Student: The target is a Clostridiaceae sequence annotated as pyruvate kinase, possibly a single domain: MIFIKAVIDRFEDEFAVCEKQDRKIINILRKRIPQNAKEGTVLNFNDDGSITINFEETIKRKREIEEIMKDLFT

The starting binder is a nanobody, numbered sequentially along its chain: QVKLEESGGGLVQAGGSLRLSCAASGSTFGSMNMGWFRQAPGKEREFVADINWRGDSTYYADSVKGRFTIYRDNYKNTVYLQMNSLKPEDTAVYYCNALDFSTLTQYWGQGTQVTVSS

Co-folded model of the target and the binder:
Amino acid sequence: MIFIKAVIDRFEDEFAVCEKQDRKIINILRKRIPQNAKEGTVLNFNDDGSITINFEETIKRKREIEEIMKDLFT
Amino acid sequence: QVKLEESGGGLVQAGGSLRLSCAASGSTFGSMNMGWFRQAPGKEREFVADINWRGDSTYYADSVKGRFTIYRDNYKNTVYLQMNSLKPEDTAVYYCNALDFSTLTQYWGQGTQVTVSS
Repeated sequence: MIFIKAVIDRFEDEFAVCEKQDRKIINILRKRIPQNAKEGTVLNFNDDGSITINFEETIKRKREIEEIMKDLFT
Repeated sequence: QVKLEESGGGLVQAGGSLRLSCAASGSTFGSMNMGWFRQAPGKEREFVADINWRGDSTYYADSVKGRFTIYRDNYKNTVYLQMNSLKPEDTAVYYCNALDFSTLTQYWGQGTQVTVSS
């Protein structure tokens, strides 16, 4: 079960700077994050203490950003 | 409100050992990953070790791997950092950290000084 989600905004040193759904920022240790996660990846913070990639939300977010960028440059 | 209280710091000769403790009080103990960071004078705070709230997953900074061991006693709501083979470069204020997964809220202790003399 997923407690909460956050999206990776950027990496700074040992941390991923993540944005929660309420737009507040939290720093998460990079070593705790799956190695294939990158900027724009949506993370699940699960009730068993694991952090996993939410692939569906990550893909959905990427598509939404691509549509916004197309509109700005067309 | 979660409170974190560190203890066990002090002065030790190089090659010596110390064990730090961090007792947590407050609600939601069963959903908090806990860890240790340190900050030497004039340097940025750096990660040392962490442990998940089940106690079955740990990570260490490369600089302390093989020398430091993190473990927790959920019965006592306490996390420990066993520091062996201490070096002068381990000198720092050590901070306990807790991350509550249910709210993604971080808590910090006030720090305990560790000084390793050569």

Where does it sit?

Tutor: Against target strands bearing hydrophobic F3, I4, I26, F45 and I51, a helix bearing K31 and R32, and a loop bearing D47 and D48. Every structure and binding outcome here is predicted by a model, and none is an experimental result.

Student: The starting binder is the current lead. What does L99→Y/L104→M do to it?

Tutor: It brings a large predicted loss. In CDR3, L99 rests on target I26 and I28, while L104 fits against target I4, K20 and F45. Bulkier tyrosine or longer methionine may fit this surface poorly, but the design has no reliable placement to show which matters.

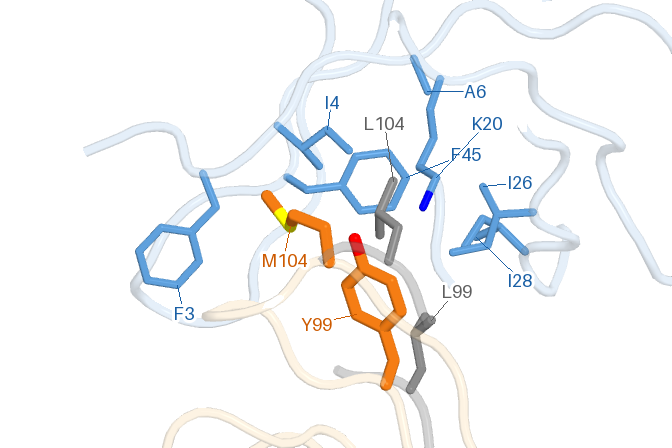
L104→M and L99→Y near target I4, K20, I26 and F45, with old side chains gray, new ones orange and target residues blue. Each close-up shows one of several predicted models, with close polar atoms joined by dashes; the discussion ignores those that don't recur across predictions.

Student: What about W53→Q?

Tutor: It ranks about level, so the current lead stays. In CDR2, W53 lies against target D47, D48 and G49, which glutamine only grazes. Binder L104 picks up target I26, while binder F101 loses target F3. The tryptophan's packing appears dispensable.

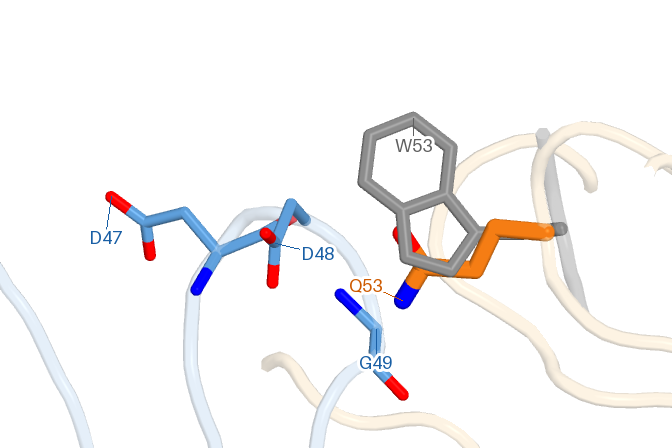
W53→Q beside target D47, D48 and G49.

Student: And N52→Y/T58→K/L104→P?

Tutor: That design scores far below the current lead, with no dependable pose. Binder N52 and T58 only brush target R32, whereas binder L104 makes a backbone hydrogen bond to target K20. Proline could disrupt that backbone geometry, and lysine could repel the arginine, though their effects aren't separated.

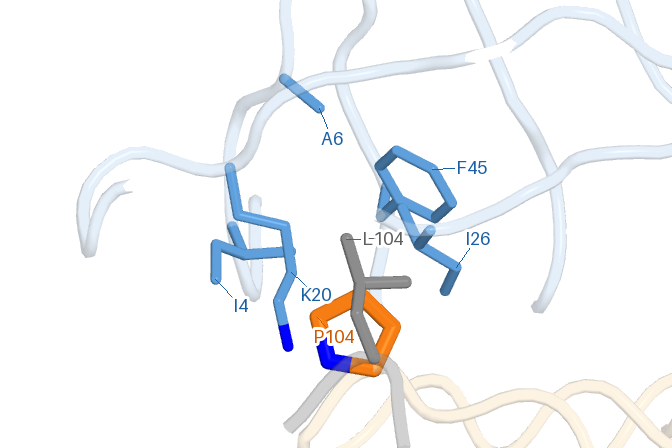
L104→P among target I4, K20 and F45.

Student: How does D50→T/S57→E/Y59→N fare?

Tutor: It is computed to be strongly unfavorable. All three original CDR2 residues engage target R32: D50 by a salt bridge, S57 by hydrogen bonds, and Y59 by packing that extends to target K31. Disturbing them together plausibly explains why no convincing complex emerges.

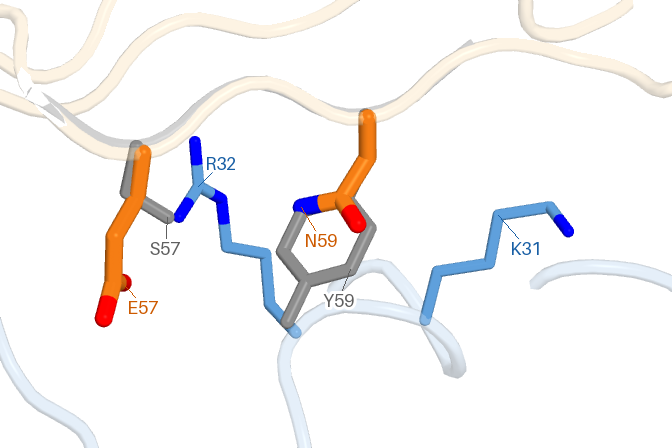
S57→E and Y59→N near target K31 and R32, overlaid on the current lead's pose.

Student: What happens with R54→W/F101→N/T103→I?

Tutor: It ranks far lower and cannot be placed with confidence. In CDR3, F101 nestles among target F3, F45, G49 and I51, a largely nonpolar patch that probably suits asparagine poorly. But binder R54, against target D48, and binder T103, lightly touching target I4 and K20, change too.

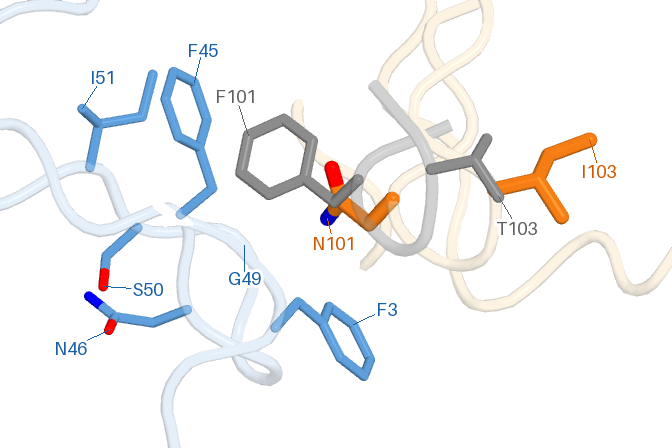
F101→N and T103→I with target F3, F45 and I51, superimposed on the current lead's pose.

Student: And W53→Q/S57→E/L104→M?

Tutor: The predicted loss is large, and the pose uncertain. W53→Q alone is neutral, so suspicion falls on the other substitutions. Glutamate may disturb the serine's hydrogen bonds to target R32, or methionine may miss the leucine's fit against target I4 and F45.

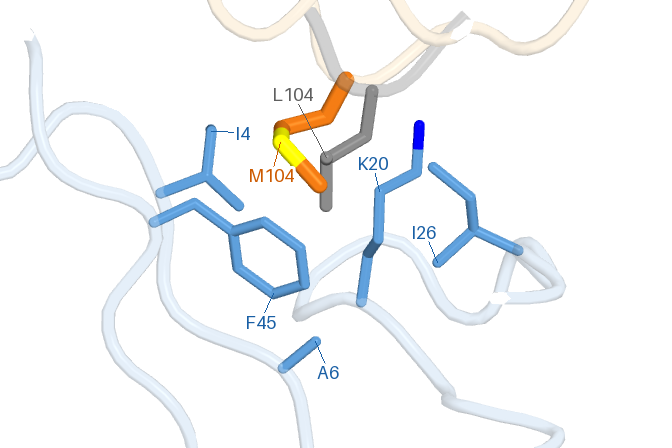
L104→M beside target I4, K20 and F45.

Student: What does N33→D/N52→E give?

Tutor: A predicted gain, and this design becomes the current lead. The asparagines, in CDR1 and CDR2, hardly reach target R32, whereas both acids form salt bridges with it. Binder D50 gives up its own bridge and binder S57 its hydrogen bonds, while binder F47 and W53 gain packing on target E14 and F3, respectively. The new pair seems better placed around the positive charge, though neither earns the credit alone.

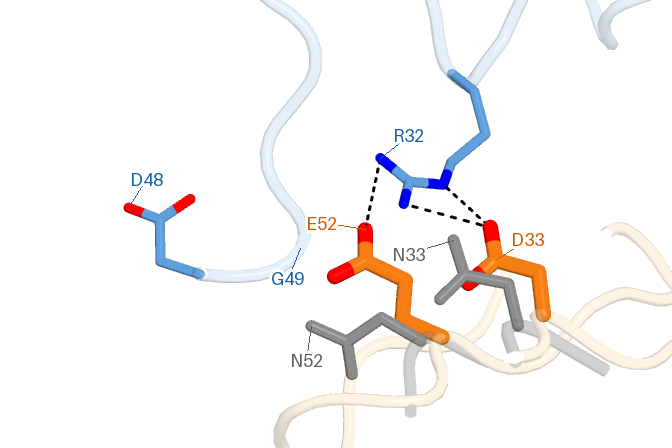
N52→E and N33→D around target R32, D48 and G49.

Student: From there, what about S31→L/E52→N/D100→S?

Tutor: It scores far below the current lead, without a trustworthy pose. Binder S31 and D100 have no stable target contacts, but reverting E52 removes a salt bridge to target R32. That may be only part of the cause, since the starting binder manages with N52. Binder D100 might help shape CDR3.

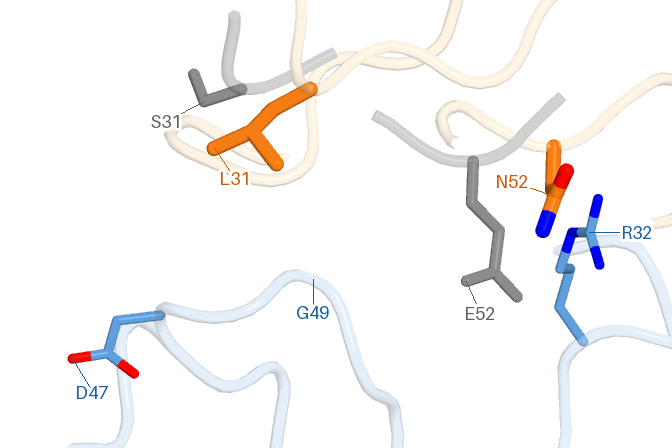
E52→N and S31→L with target R32, D47 and G49.

Student: And G30→S/S31→L/W53→Q?

Tutor: This ranks higher, and all three substitutions carry forward into the current lead. In CDR1, S30 stays clear of the target, but L31 now leans on target F3. Binder positions 53 and 101 both lose that ring, and Q53 merely skims target G49. Leucine against an aromatic ring is a plausible benefit, although it isn't isolated here.

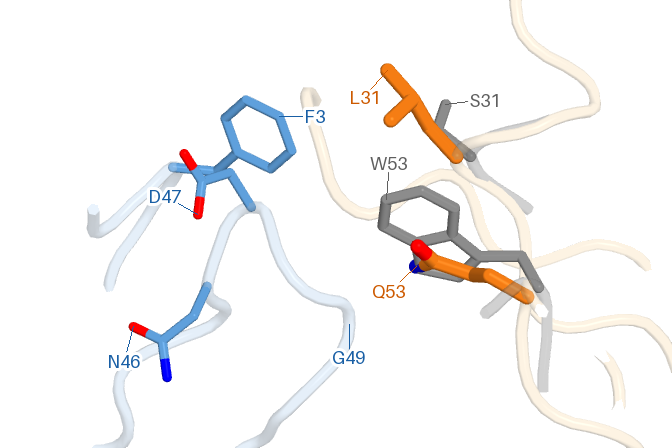
W53→Q and S31→L near target F3, D47 and G49.

Student: How about L31→F/D50→N/S102→D?

Tutor: It is computed to be unfavorable. Binder L31 and S102 both contact target F3, and neither replacement does: F31 just grazes target D47, and D102 target I4. Binder N50 gains packing on target L29, apparently too little to compensate.

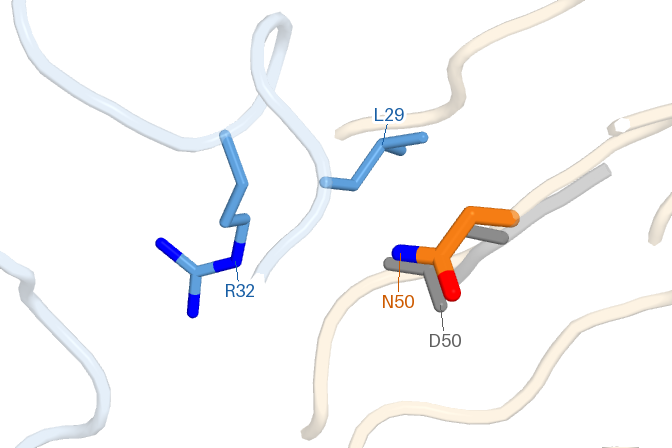
D50→N beside target L29 and R32.

Student: What does Y59→L do alone?

Tutor: It causes a large predicted loss and leaves the placement unresolved. The tyrosine lies against target K31 and R32. An aromatic face suits long, positively charged side chains, and leucine probably cannot provide the same support.

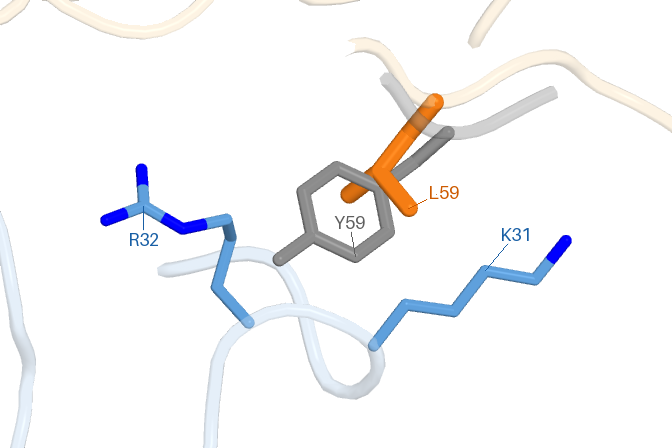
Y59→L beside target K31 and R32.

Student: And L104→G?

Tutor: The design ranks far lower, with no reliable pose. Glycine removes the side chain that fits against target I4, K20 and F45. Its flexibility may also loosen the backbone hydrogen bond to that lysine.

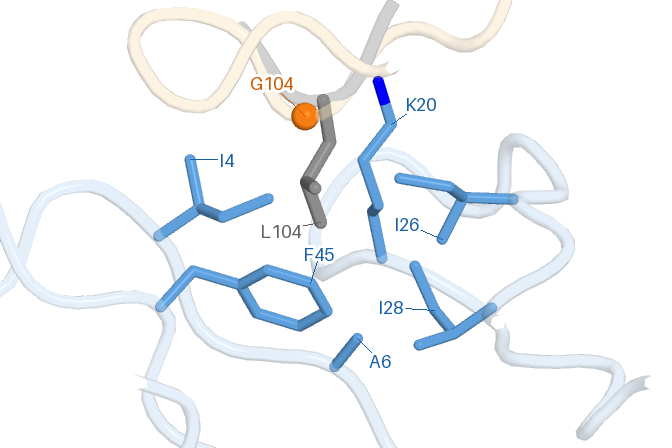
L104→G among target I4, K20, I26 and F45.

Student: What comes of D33→F/Q106→T?

Tutor: The pair is computed to be very unfavorable. Phenylalanine cannot keep the salt bridge to target R32. In CDR3, Q106 touches target I26 and hydrogen bonds to the backbone of target N27, which shorter threonine may not reach. With the geometry uncertain, either could be responsible.

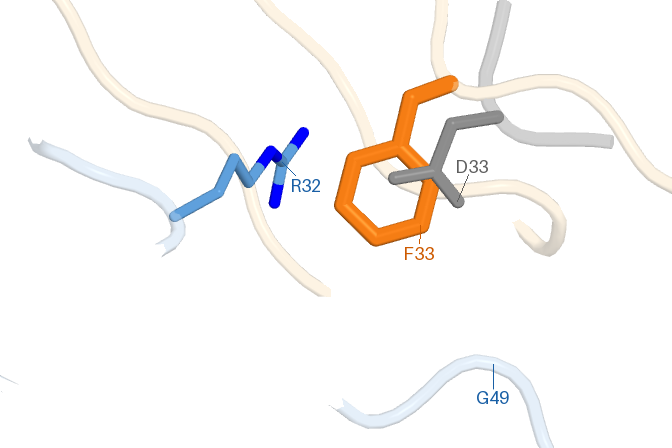
D33→F near target R32 and G49.

Student: And D50→E/L99→Y?

Tutor: It scores far below the current lead and finds no convincing orientation. Binder D50 only brushes target L29 and R32, while binder L99 sits on target I26. Both replacements are larger and could crowd the interface. Tyrosine at 99 has now featured in two predicted losses, but never alone.

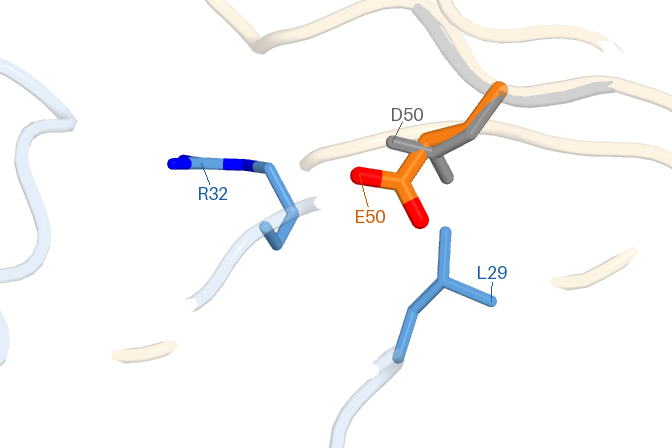
D50→E near target L29 and R32, laid over the current lead's pose.

Student: What about R54→P?

Tutor: A large predicted loss follows. In CDR2, R54 hydrogen bonds to the backbone of target D48. Proline has no donor to offer and may distort the loop, though the new pose is too uncertain to confirm that.

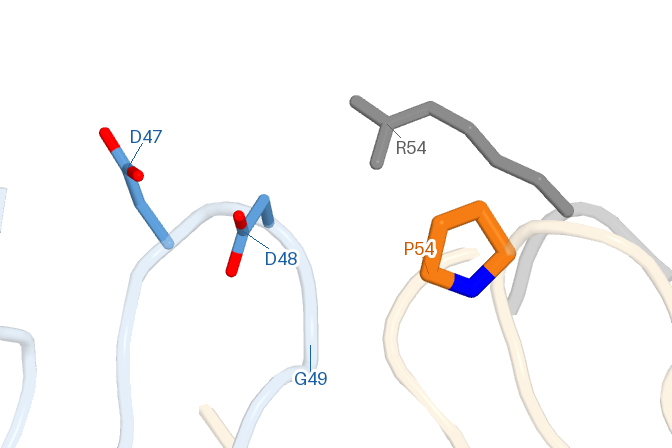
R54→P beside target D47, D48 and G49.

Student: What does L31→V/F101→L do?

Tutor: It ranks far lower, and its position on the target is unclear. Binder L31 rests on target F3, while binder F101 covers target F45, G49 and I51. Both substitutions keep the side chain nonpolar but shrink it, which suggests that reach and shape matter at one or both positions.

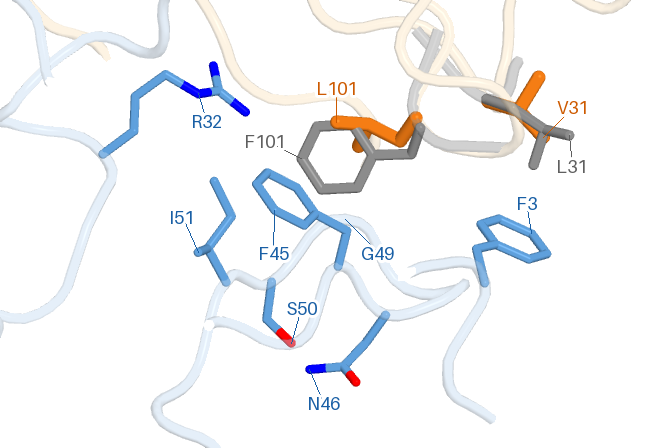
F101→L and L31→V near target F3, F45, G49 and I51.

Student: How does S102→R fare?

Tutor: It scores above the current lead and replaces it. This CDR3 position touches target F3 before and after, so the contacts don't explain the predicted gain. Arginine might cover the ring better or add a cation–π attraction, but that is conjecture.

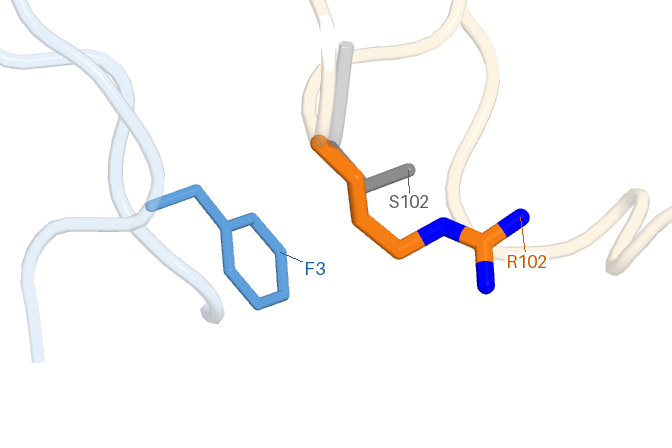
S102→R beside target F3.

Student: And R54→Y?

Tutor: It is computed to be strongly unfavorable, with no dependable placement. Binder R54 lies against target D48 and hydrogen bonds to its backbone. Tyrosine, like proline, gives up a long, flexible, positively charged side chain, which probably suits this acidic loop better than either ring does.

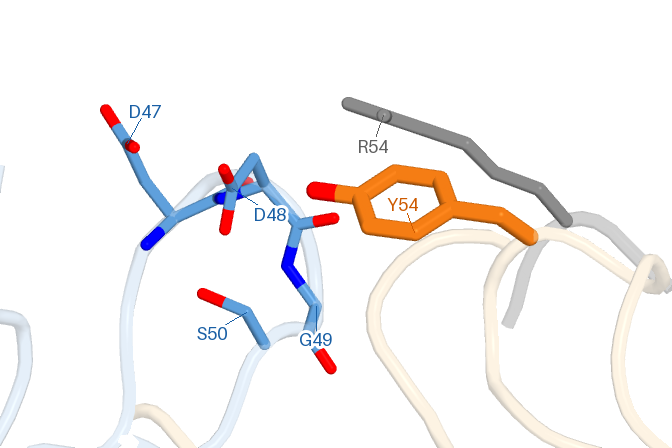
R54→Y near target D47, D48, G49 and S50, overlaid on the current lead's pose.

Student: Which design ranks highest overall?

Tutor: The one carrying G30→S/S31→L/N33→D/N52→E/W53→Q/S102→R. It scores far above the starting binder, although its interface is predicted with only moderate confidence. Its sequence is: QVKLEESGGGLVQAGGSLRLSCAASGSTFSLMDMGWFRQAPGKEREFVADIEQRGDSTYYADSVKGRFTIYRDNYKNTVYLQMNSLKPEDTAVYYCNALDFRTLTQYWGQGTQVTVSS

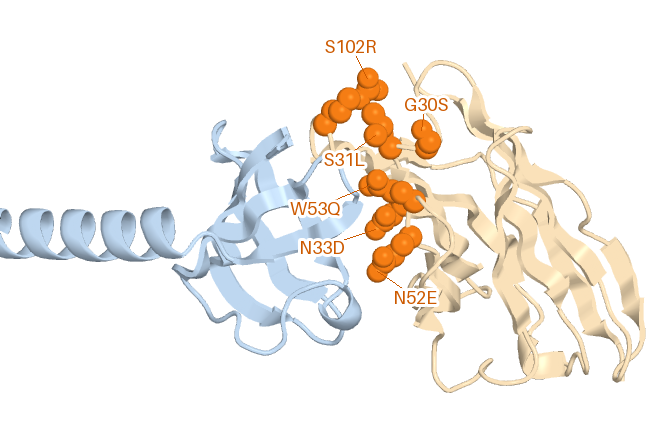
The whole final complex, with the target pale blue, the binder pale orange and side chains that differ from the start as orange spheres.

Student: So what does this target want from a binder?

Tutor: At the target's helix, the predictions favor acids at binder positions 33 and 52, forming salt bridges with target R32, and a tyrosine at 59 lying against target K31 and R32. At the acidic loop, they favor arginine at binder 54, bonded to the backbone of target D48, while neighboring position 53 can do without its tryptophan.

Along the strands, they favor well-fitted nonpolar side chains: binder L104 against target I4 and F45, with its backbone bond to target K20, binder F101 against target F45 and I51, and binder L99 against target I26. Target F3 is best served by leucine at binder 31 and arginine at 102.

They disfavor proline or tyrosine at binder 54, leucine at 59 and glycine at 104, each a large predicted loss by itself. Removing the acids at 33 or 52, enlarging 99, or shrinking 31 and 101 also looks risky, though that evidence comes only from combined substitutions.